Shaping a nanobody against a jacalin-type lectin domain

The target was a jacalin-type lectin domain-containing protein from the leotiomyceta fungi, and its sequence may represent a single domain. The site lay mostly on strands and extended into nearby loops, mixing aromatic side chains with charges of both signs.

Target sequence: MVKKGTAVGGNGGGPFELSHGNTPVEQVDVWYGSGSGAPVEKYTVLKGIRVRWAGGDLSRPAGSCPQGEQERILHTSFDFDRNGNDPLDWMDIYGSASRADSLRLVTRREKDYFEAGGIGGTKTAQHGEGRKLCGFYGRAGDDIDQLGAIFSD

Starting nanobody: EVQLVESGGRLVRTGGSLRLSCAASGFTRSPIRMGWFRQAPGKEREVVAAINRRGNSTWHADSVKGRFTISRDNAKNTVYLQMNSLKPEDTAVYYCAAKVDPRSPIGEYDYWGQGTQVTVSS

Folding the sequences together gives this model.
């Protein structure tokens, strides 16, 4: 059974979904930096996201995911345990009615911590109800305008 | 008692290099994230770099990207900041900080060191 977390952000950009059936995410790549255009340019926001699923398949990029170094766009990534032994415990997405600013997560066993993006906005917990992280959905253009997590059995 | 002790700050010429160390002690469990911050005279403290407990996720501020590298040695409970291509605007007191509570707000840290002075001369 698939469960989507509550999306954070606004209605800019176009819709996207990064999912591969019920296959769990093994790696999350996040790009972030100054928002595109006023008034969001004064915030550090999520600009791009890509995942790799168990088994090695890569998602298409959502938003801006430059391959090399690009001025004012930062990239960071997180690898879950490759054997699936330390899955997501919880995840929060920070943002506003118009922005997705950052995300953070903690793993269940080792309590590994990851955060990416800006410090603005308010927290919305992504409730998987014991399910595994399987993807992300939302809206994107030059930035990630809206983001929510996808969970599945 | 929890302590974070920075060392390695000194005077260095523009273009030079410097490595800062932060020794962590007294933690029941290793901090989930460690960071380097700096504060120049008359300016607000700003984050420079951060690293998670495993060392597999790092972050660097845009102003230092490509010049500074954060790293850690968990056997020594020590976090490092390698600073290359130093500029006068890097002059500041550098602070080490530790996050132990994952539910603290993003960007906030629970423990702070006393700081080490880095001065970059023209």
């Amino acid at each position: 059974m698939v469960k989507k977390g509550t999306a954070v952000g606004g209605n800019g950009g176009g819709p996207f979904e990064l999912s591969h059936g019920n296959t769990p995410v093994e790696q999350v790549d996040v790009w972030y930096g100054s928002g595109s255009g006023a008034p969001v340019e004064k915030y550090t926001v999520l600009k791009g996201i890509r995942v790799r699923w168990a088994g090695g398949d890569l998602s298409r990029p959502a938003g801006s995911c430059p391959q090399g170094e690009q001025e004012r766009i930062l990239h960071t990534s997180f690898d879950f345990d490759r054997n699936g032994n330390d899955p997501l415990d919880w995840m929060d997405i920070y943002g506003s009615a118009s922005r997705a600013d950052s995300l953070r997560l903690v793993t269940r066993r080792e309590k590994d911590y990851f955060e990416a993006g800006g410090i603005g906005g308010t927290k919305t917990a992504q409730h998987g109800e014991g399910r595994k992280l399987c993807g992300f959905y939302g809206r994107a253009g030059d930035d990630i305008d809206q983001l929510g997590a996808i969970f599945s059995d | 008692e929890v302590q974070l002790v920075e060392s390695g700050g000194r005077l260095v010429r523009t273009g030079g290099s410097l490595r800062l160390s932060c020794a962590a002690s007294g933690f029941t469990r290793s901090p989930i994230r460690m960071g380097w911050f700096r504060q120049a005279p008359g300016k607000e403290r700003e984050v420079v770099a951060a690293i998670n407990r495993r060392g597999n996720s790092t972050w660097h501020a845009d102003s230092v990207k490509g010049r500074f590298t954060i790293s850690r040695d968990n056997a020594k409970n020590t976090v490092y900041l390698q600073m290359n291509s130093l500029k006068p605007e890097d002059t500041a007191v550098y602070y080490c900080a530790a996050k132990v509570d994952p539910r603290s707000p993003i960007g906030e840290y629970d423990y702070w060191g006393q700081g080490t002075q880095v001065t970059v001369s023209s």

All structures and binding outcomes here were computed, not measured. Residues are numbered sequentially along each chain, without an antibody numbering scheme. Each trial was made from, and compared with, the best design so far, called the parent sequence.

The first trial combined N52D, N56D and S57D in CDR2 with P102H in CDR3. Compared with the parent sequence, this binder showed a large loss of predicted affinity. Its Ser57 had rested on target Phe114, and its Pro102 on target Trp90 and Tyr113, while both asparagines had made only glancing contact. The variant could not be placed reliably. Added negative charge near target Asp79 may have hurt, but no single substitution could be blamed.

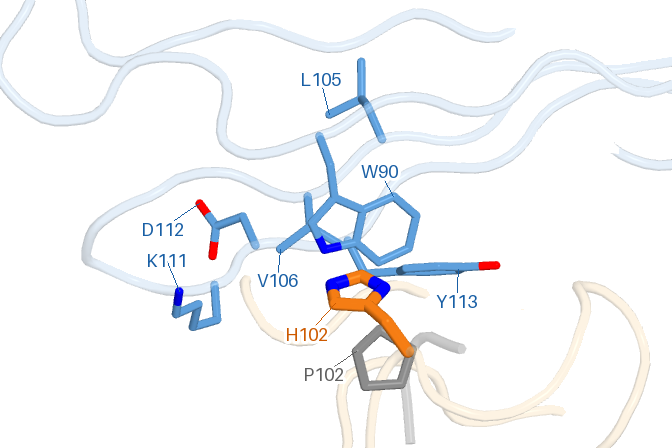
P102H is overlaid on the parent's pose near target Trp90, Val106 and Tyr113, with the old side chain gray, the new one orange and target residues blue. Dashes in these pictures mark polar contacts in a single prediction; some don't hold up in repeat predictions, and the text doesn't count them.

The R103Q form of the binder was predicted to grip the target about as tightly as the parent sequence, and was not kept. The CDR3 arginine had lain against target Trp90, whereas glutamine only grazed target Trp90, Arg104 and Lys123. Neither the arginine's charge nor its packing seemed to contribute much.

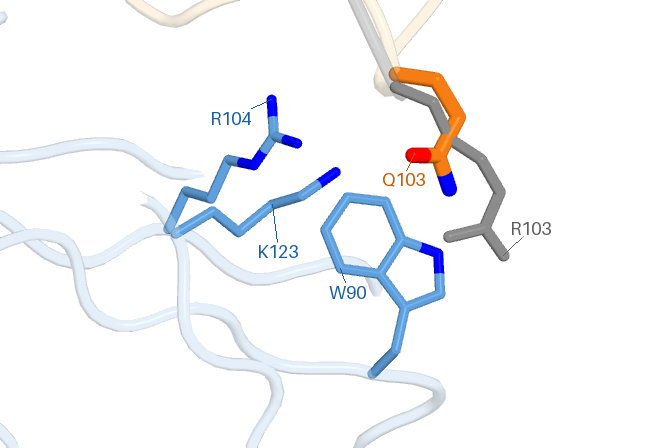
R103Q is shown with target Trp90, Arg104 and Lys123.

What K99A did to modelled binding was weaken it sharply. Lys99 in the binder's CDR3 had sat near target Arg104, so removing its charge might have relieved repulsion. However, it had also packed against target Tyr113, and the alanine variant had no dependable pose. The long lysine side chain probably supplied packing that outweighed any cost of its charge.

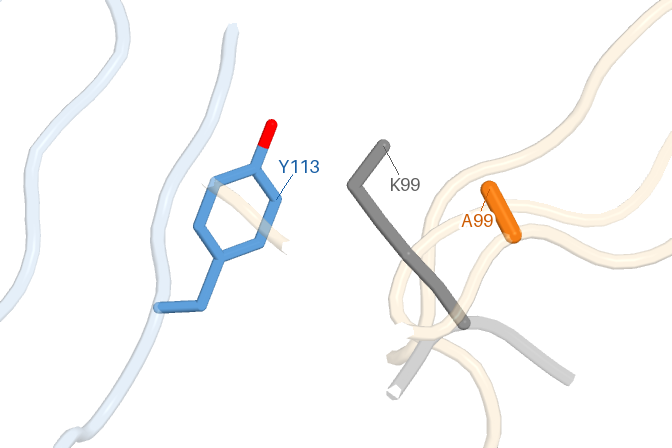
K99A is shown beside target Tyr113.

Relative to the parent sequence, the binder carrying G107F gained predicted affinity. The CDR3 glycine had hardly reached the target. Phenylalanine lay across target Glu115, Gly117, Gly118 and Ile119, and its backbone formed a hydrogen bond to that glutamate. Glycines leave the backbone exposed, which plausibly gave the flat ring a surface to cover. In the binder's framework, His60 gained a hydrogen bond to target Tyr32, and Lys65 bonded to the backbone of target Gln70 and Ile73. G107F entered the parent sequence.

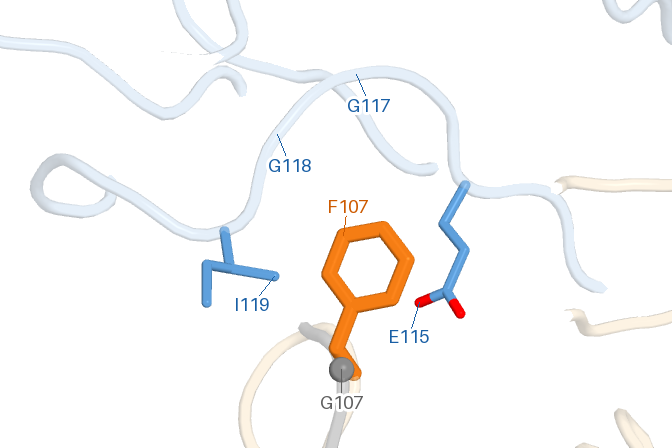
G107F is shown with target Glu115, Gly117, Gly118 and Ile119.

The F107E form was expected to hold the target far less tightly. No reliable complex emerged. The substitution removed the ring and likely brought a negative charge close to target Glu115 and the nonpolar Ile119, neither a good partner for it.

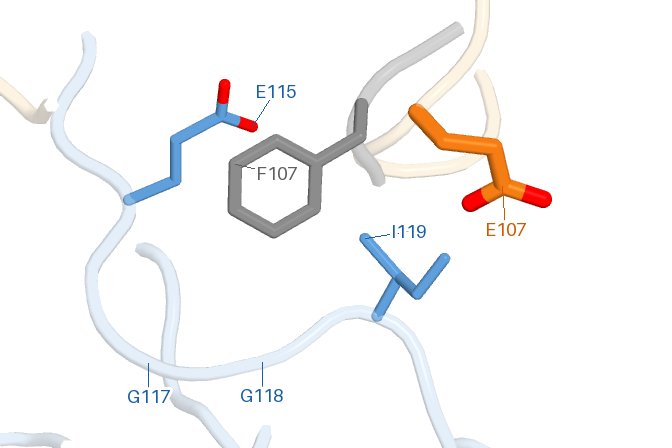
F107E is overlaid on the parent's pose near target Glu115 and Ile119.

The next trial joined I32D and R33Y in CDR1 with I106T and F107Y in CDR3, and greatly weakened predicted binding. Binder Ile32 had touched target Tyr113, binder Arg33 had formed a salt bridge with target Glu115, and the CDR3 pair had covered a patch including target Tyr94 and Ile119. Making both isoleucines polar may have cost hydrophobic packing, although the variant's pose was uncertain and the effects could not be separated.

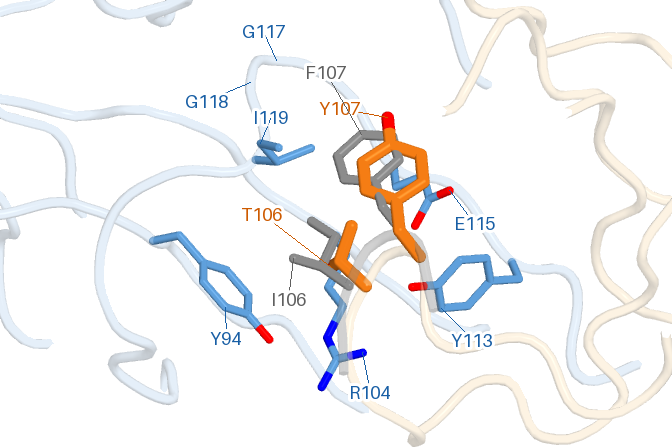
I106T and F107Y are overlaid on the parent's pose near target Tyr94, Arg104, Glu115 and Ile119.

Against the parent sequence, the binder carrying I106R showed essentially no change in computed affinity. Arginine preserved the isoleucine's packing with target Tyr94 and Glu115 and added hydrogen bonds to target Ser102 and the backbone of Gly118, Ile119 and Gly120. Meanwhile, binder Phe107 lost its backbone bond to target Glu115. Polar groups must shed water to pair up, which may also explain why the new bonds brought no net benefit. The parent sequence stayed as it was.

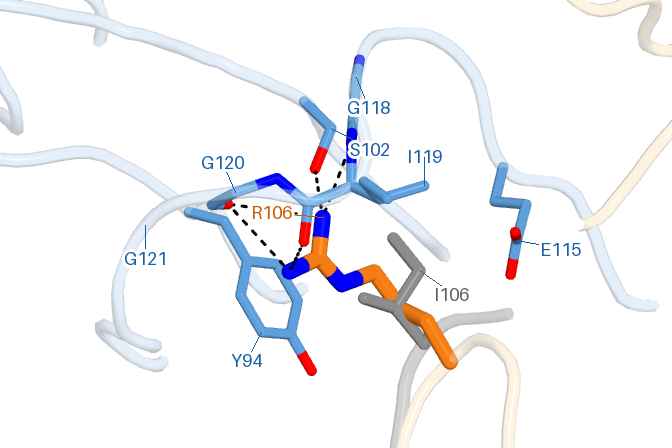
I106R is shown with target Tyr94, Ser102, Glu115 and the loop around Ile119.

The S104E form was predicted to grip much more weakly. This CDR3 serine had bonded through its backbone to target Arg104. Glutamate might seem a natural partner for that arginine, yet the variant found no convincing pose. Perhaps the loop needed a small residue here to keep its backbone in place.

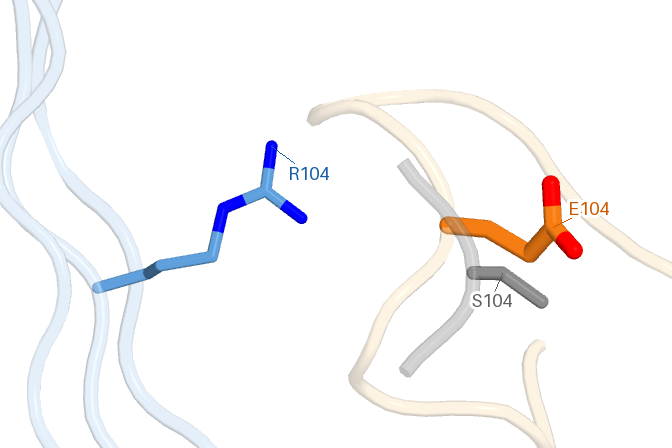
S104E is shown beside target Arg104.

Together, I32M, N52L, W59Y and P105M severely weakened modelled binding. In CDR2, binder Trp59 had rested on target Tyr32 and bonded to the backbone of target Gly117, a pairing that tyrosine may have been unable to reproduce. Binder Ile32 had met target Tyr113, while binder Asn52 and Pro105 had only brushed the surface. With all three CDRs altered and no trustworthy structure, the cause remained open.

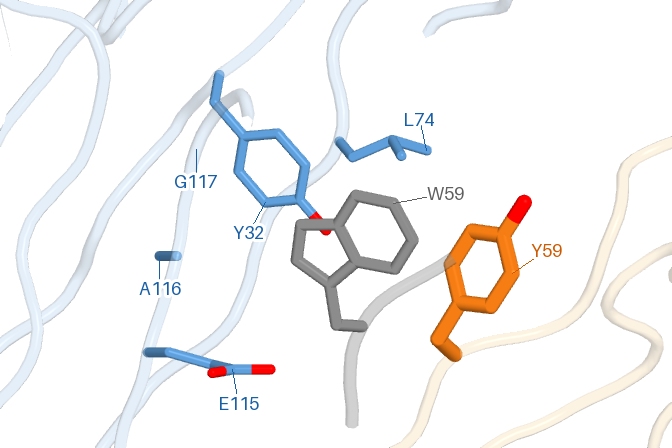
W59Y is shown with target Tyr32, Leu74 and Gly117.

Compared with the parent sequence, the binder carrying I32F, N56S, S57H and K99W showed a steep drop in predicted affinity. Binder Ile32 and Lys99 had shared target Tyr113, and binder Ser57 had sat against target Phe114. Bulky rings at these positions could have crowded the interface, though the variant could not be positioned well enough to tell.

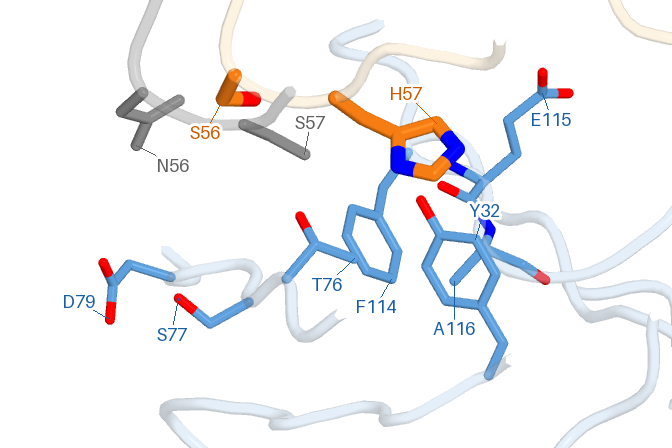
S57H and N56S are shown with target Ser77, Asp79 and Phe114.

The S57L form was expected to grip far less tightly. Besides touching target Phe114, the binder's serine had made a hydrogen bond to the backbone of target Ser77. Leucine is larger and has no hydroxyl, and it yielded no reliable pose. This single substitution suggested a snug spot suited to a small polar side chain.

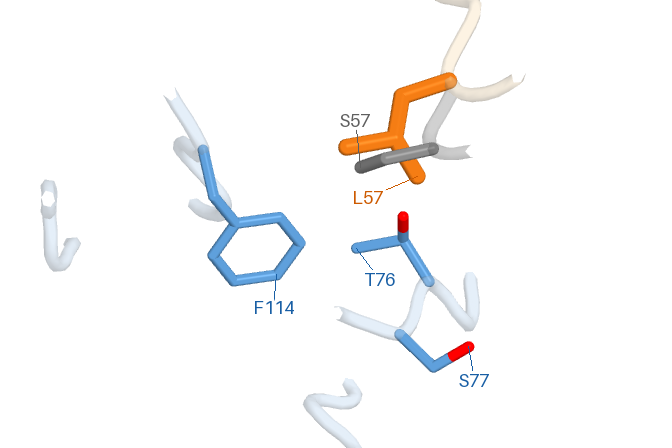
S57L is shown with target Thr76, Ser77 and Phe114.

What P102I did to predicted binding was weaken it. Isoleucine still touched target Trp90 and reached target Val106, but lacked the proline's contact with target Tyr113 and its backbone bond to target Arg104. Proline restricts the backbone, and probably held CDR3 in a shape that supported those interactions.

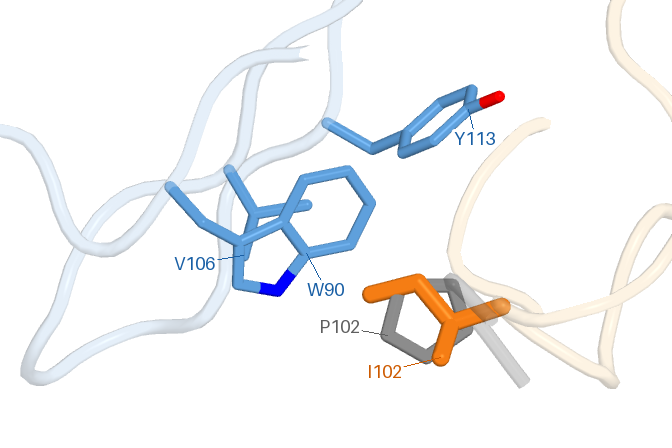
P102I is shown with target Trp90, Val106 and Tyr113.

Relative to the parent sequence, the binder carrying I32V, N56K, D101N and I106R showed a gain in computed affinity. Its Val32 met target Lys111 as well as Tyr113, its Lys56 only skimmed target Ser77 and Asp79, and its position 101 made no lasting contact before or after. Binder Arg106 again bonded to target Ser102 and the loop from Gly118 to Gly120, and binder Phe107 again lost its backbone bond. Since I106R alone had been neutral, the gain presumably needed at least one of its companions, perhaps through added positive charge near the target's acidic residues. All four substitutions were carried forward.

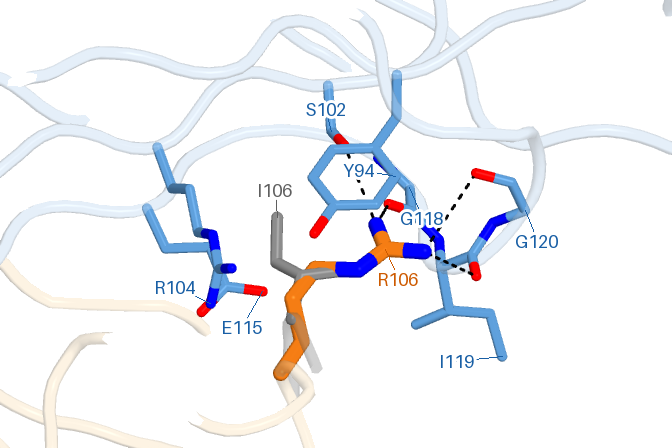
I106R is shown with target Tyr94, Ser102, Arg104, Glu115 and Gly118 through Gly120.

The R33A form was predicted to grip the target more tightly. Alanine kept the contact with target Tyr113 but gave up the salt bridge to target Glu115. Binder Asn52 gained a hydrogen bond to the backbone of target Tyr113, while binder Arg106 lost its bonds to target Ile119 and Gly120. The binder's Arg33 and Arg106 had both pressed against the same glutamate, so removing one may have eased crowding or repulsion. A salt bridge is not always worth keeping, and R33A joined the parent sequence.

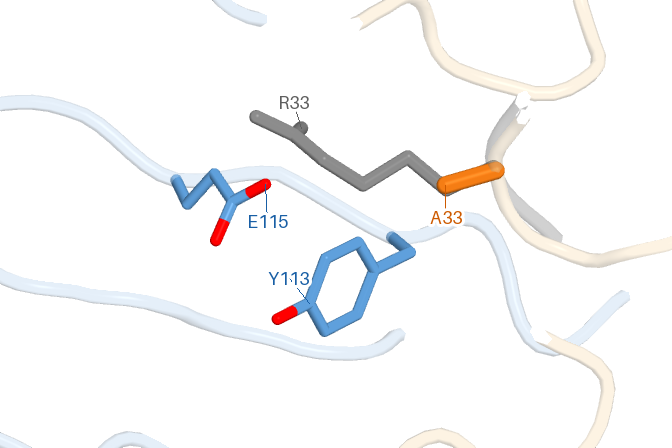
R33A is shown with target Tyr113 and Glu115.

The combined effect of A33W, R54K, W59M and R103M was to weaken modelled binding. Binder Trp33 spread onto target Phe114 and Glu115, and binder Met103 stayed on target Trp90. Binder Lys54 retained the salt bridge to target Asp112 but not the arginine's bond to the backbone of target Asp79. Binder Met59, whose side chain cannot donate a hydrogen bond, lost the link to target Gly117. The bonds from binder Asn52 and Pro102 also disappeared. These losses seemed to outweigh the new packing, though no substitution was isolated.

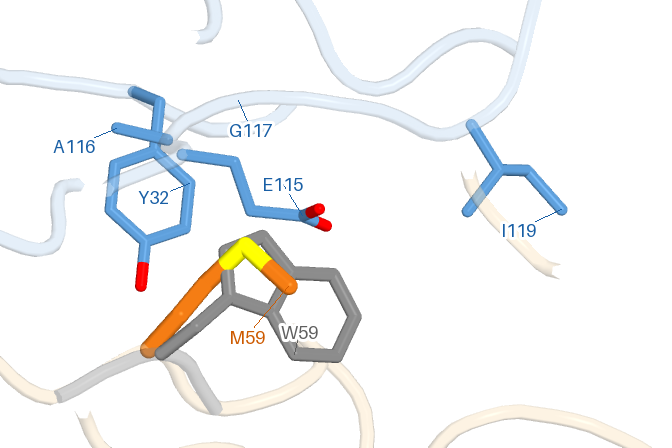
W59M is shown with target Tyr32, Glu115, Ala116, Gly117 and Ile119.

In comparison to the parent sequence, the binder carrying S57M showed a large loss of predicted affinity. Methionine touched target Phe114 and Glu115 but lacked the serine's bond to target Ser77. Nearby, binder Thr58 and His60 lost their backbone bonds to target Thr76 and Tyr32, respectively. The longer side chain likely pushed this stretch of the binder away, consistent with the leucine result.

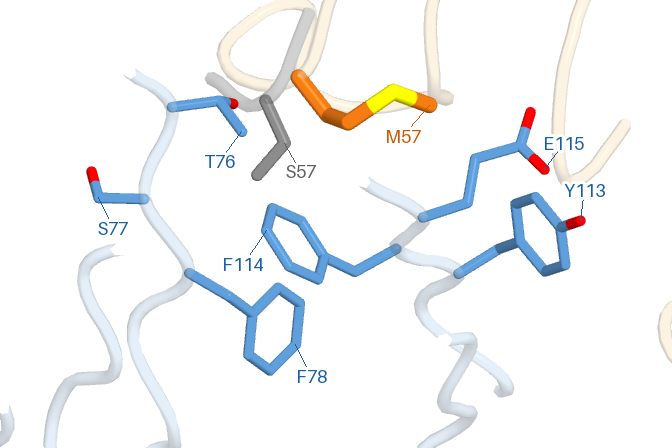
S57M is shown with target Thr76, Ser77, Phe114 and Glu115.

The best design carried I32V, R33A, N56K, D101N, I106R and G107F. It was predicted to bind far better than the starting nanobody, and its interface was modelled with confidence.

Final nanobody: EVQLVESGGRLVRTGGSLRLSCAASGFTRSPVAMGWFRQAPGKEREVVAAINRRGKSTWHADSVKGRFTISRDNAKNTVYLQMNSLKPEDTAVYYCAAKVNPRSPRFEYDYWGQGTQVTVSS

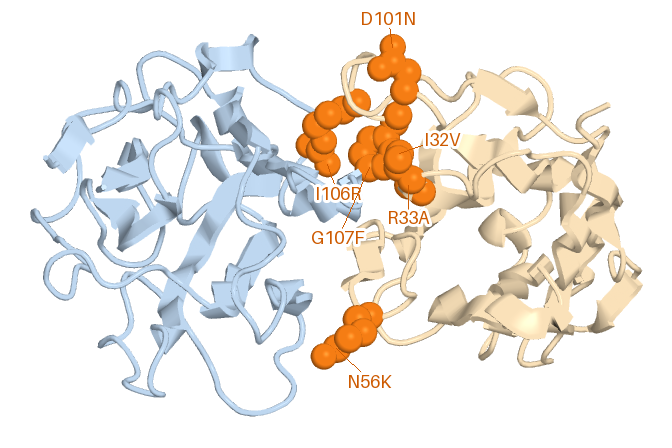
The final complex shows the target in pale blue and the binder in pale orange, with side chains that differ from the start as orange spheres.

In the binder's CDR3, the predictions favored phenylalanine at 107 against target Glu115 and Ile119, proline at 102 and serine at 104 for backbone bonds to target Arg104, and a long lysine at 99 on target Tyr113. In CDR2 they favored a small hydrogen-bonding serine at 57. With less direct evidence, they supported binder Trp59 on target Tyr32, and salt bridges from binder Arg54 and Lys56 to target Asp112 and Asp79. Once binder Arg106 was present to pair with target Glu115, they preferred alanine to arginine at binder position 33, sharing target Tyr113 with binder Val32. They disfavored bulk at binder position 57, glutamate at 104 or 107, isoleucine at 102, and trimming 99 to alanine.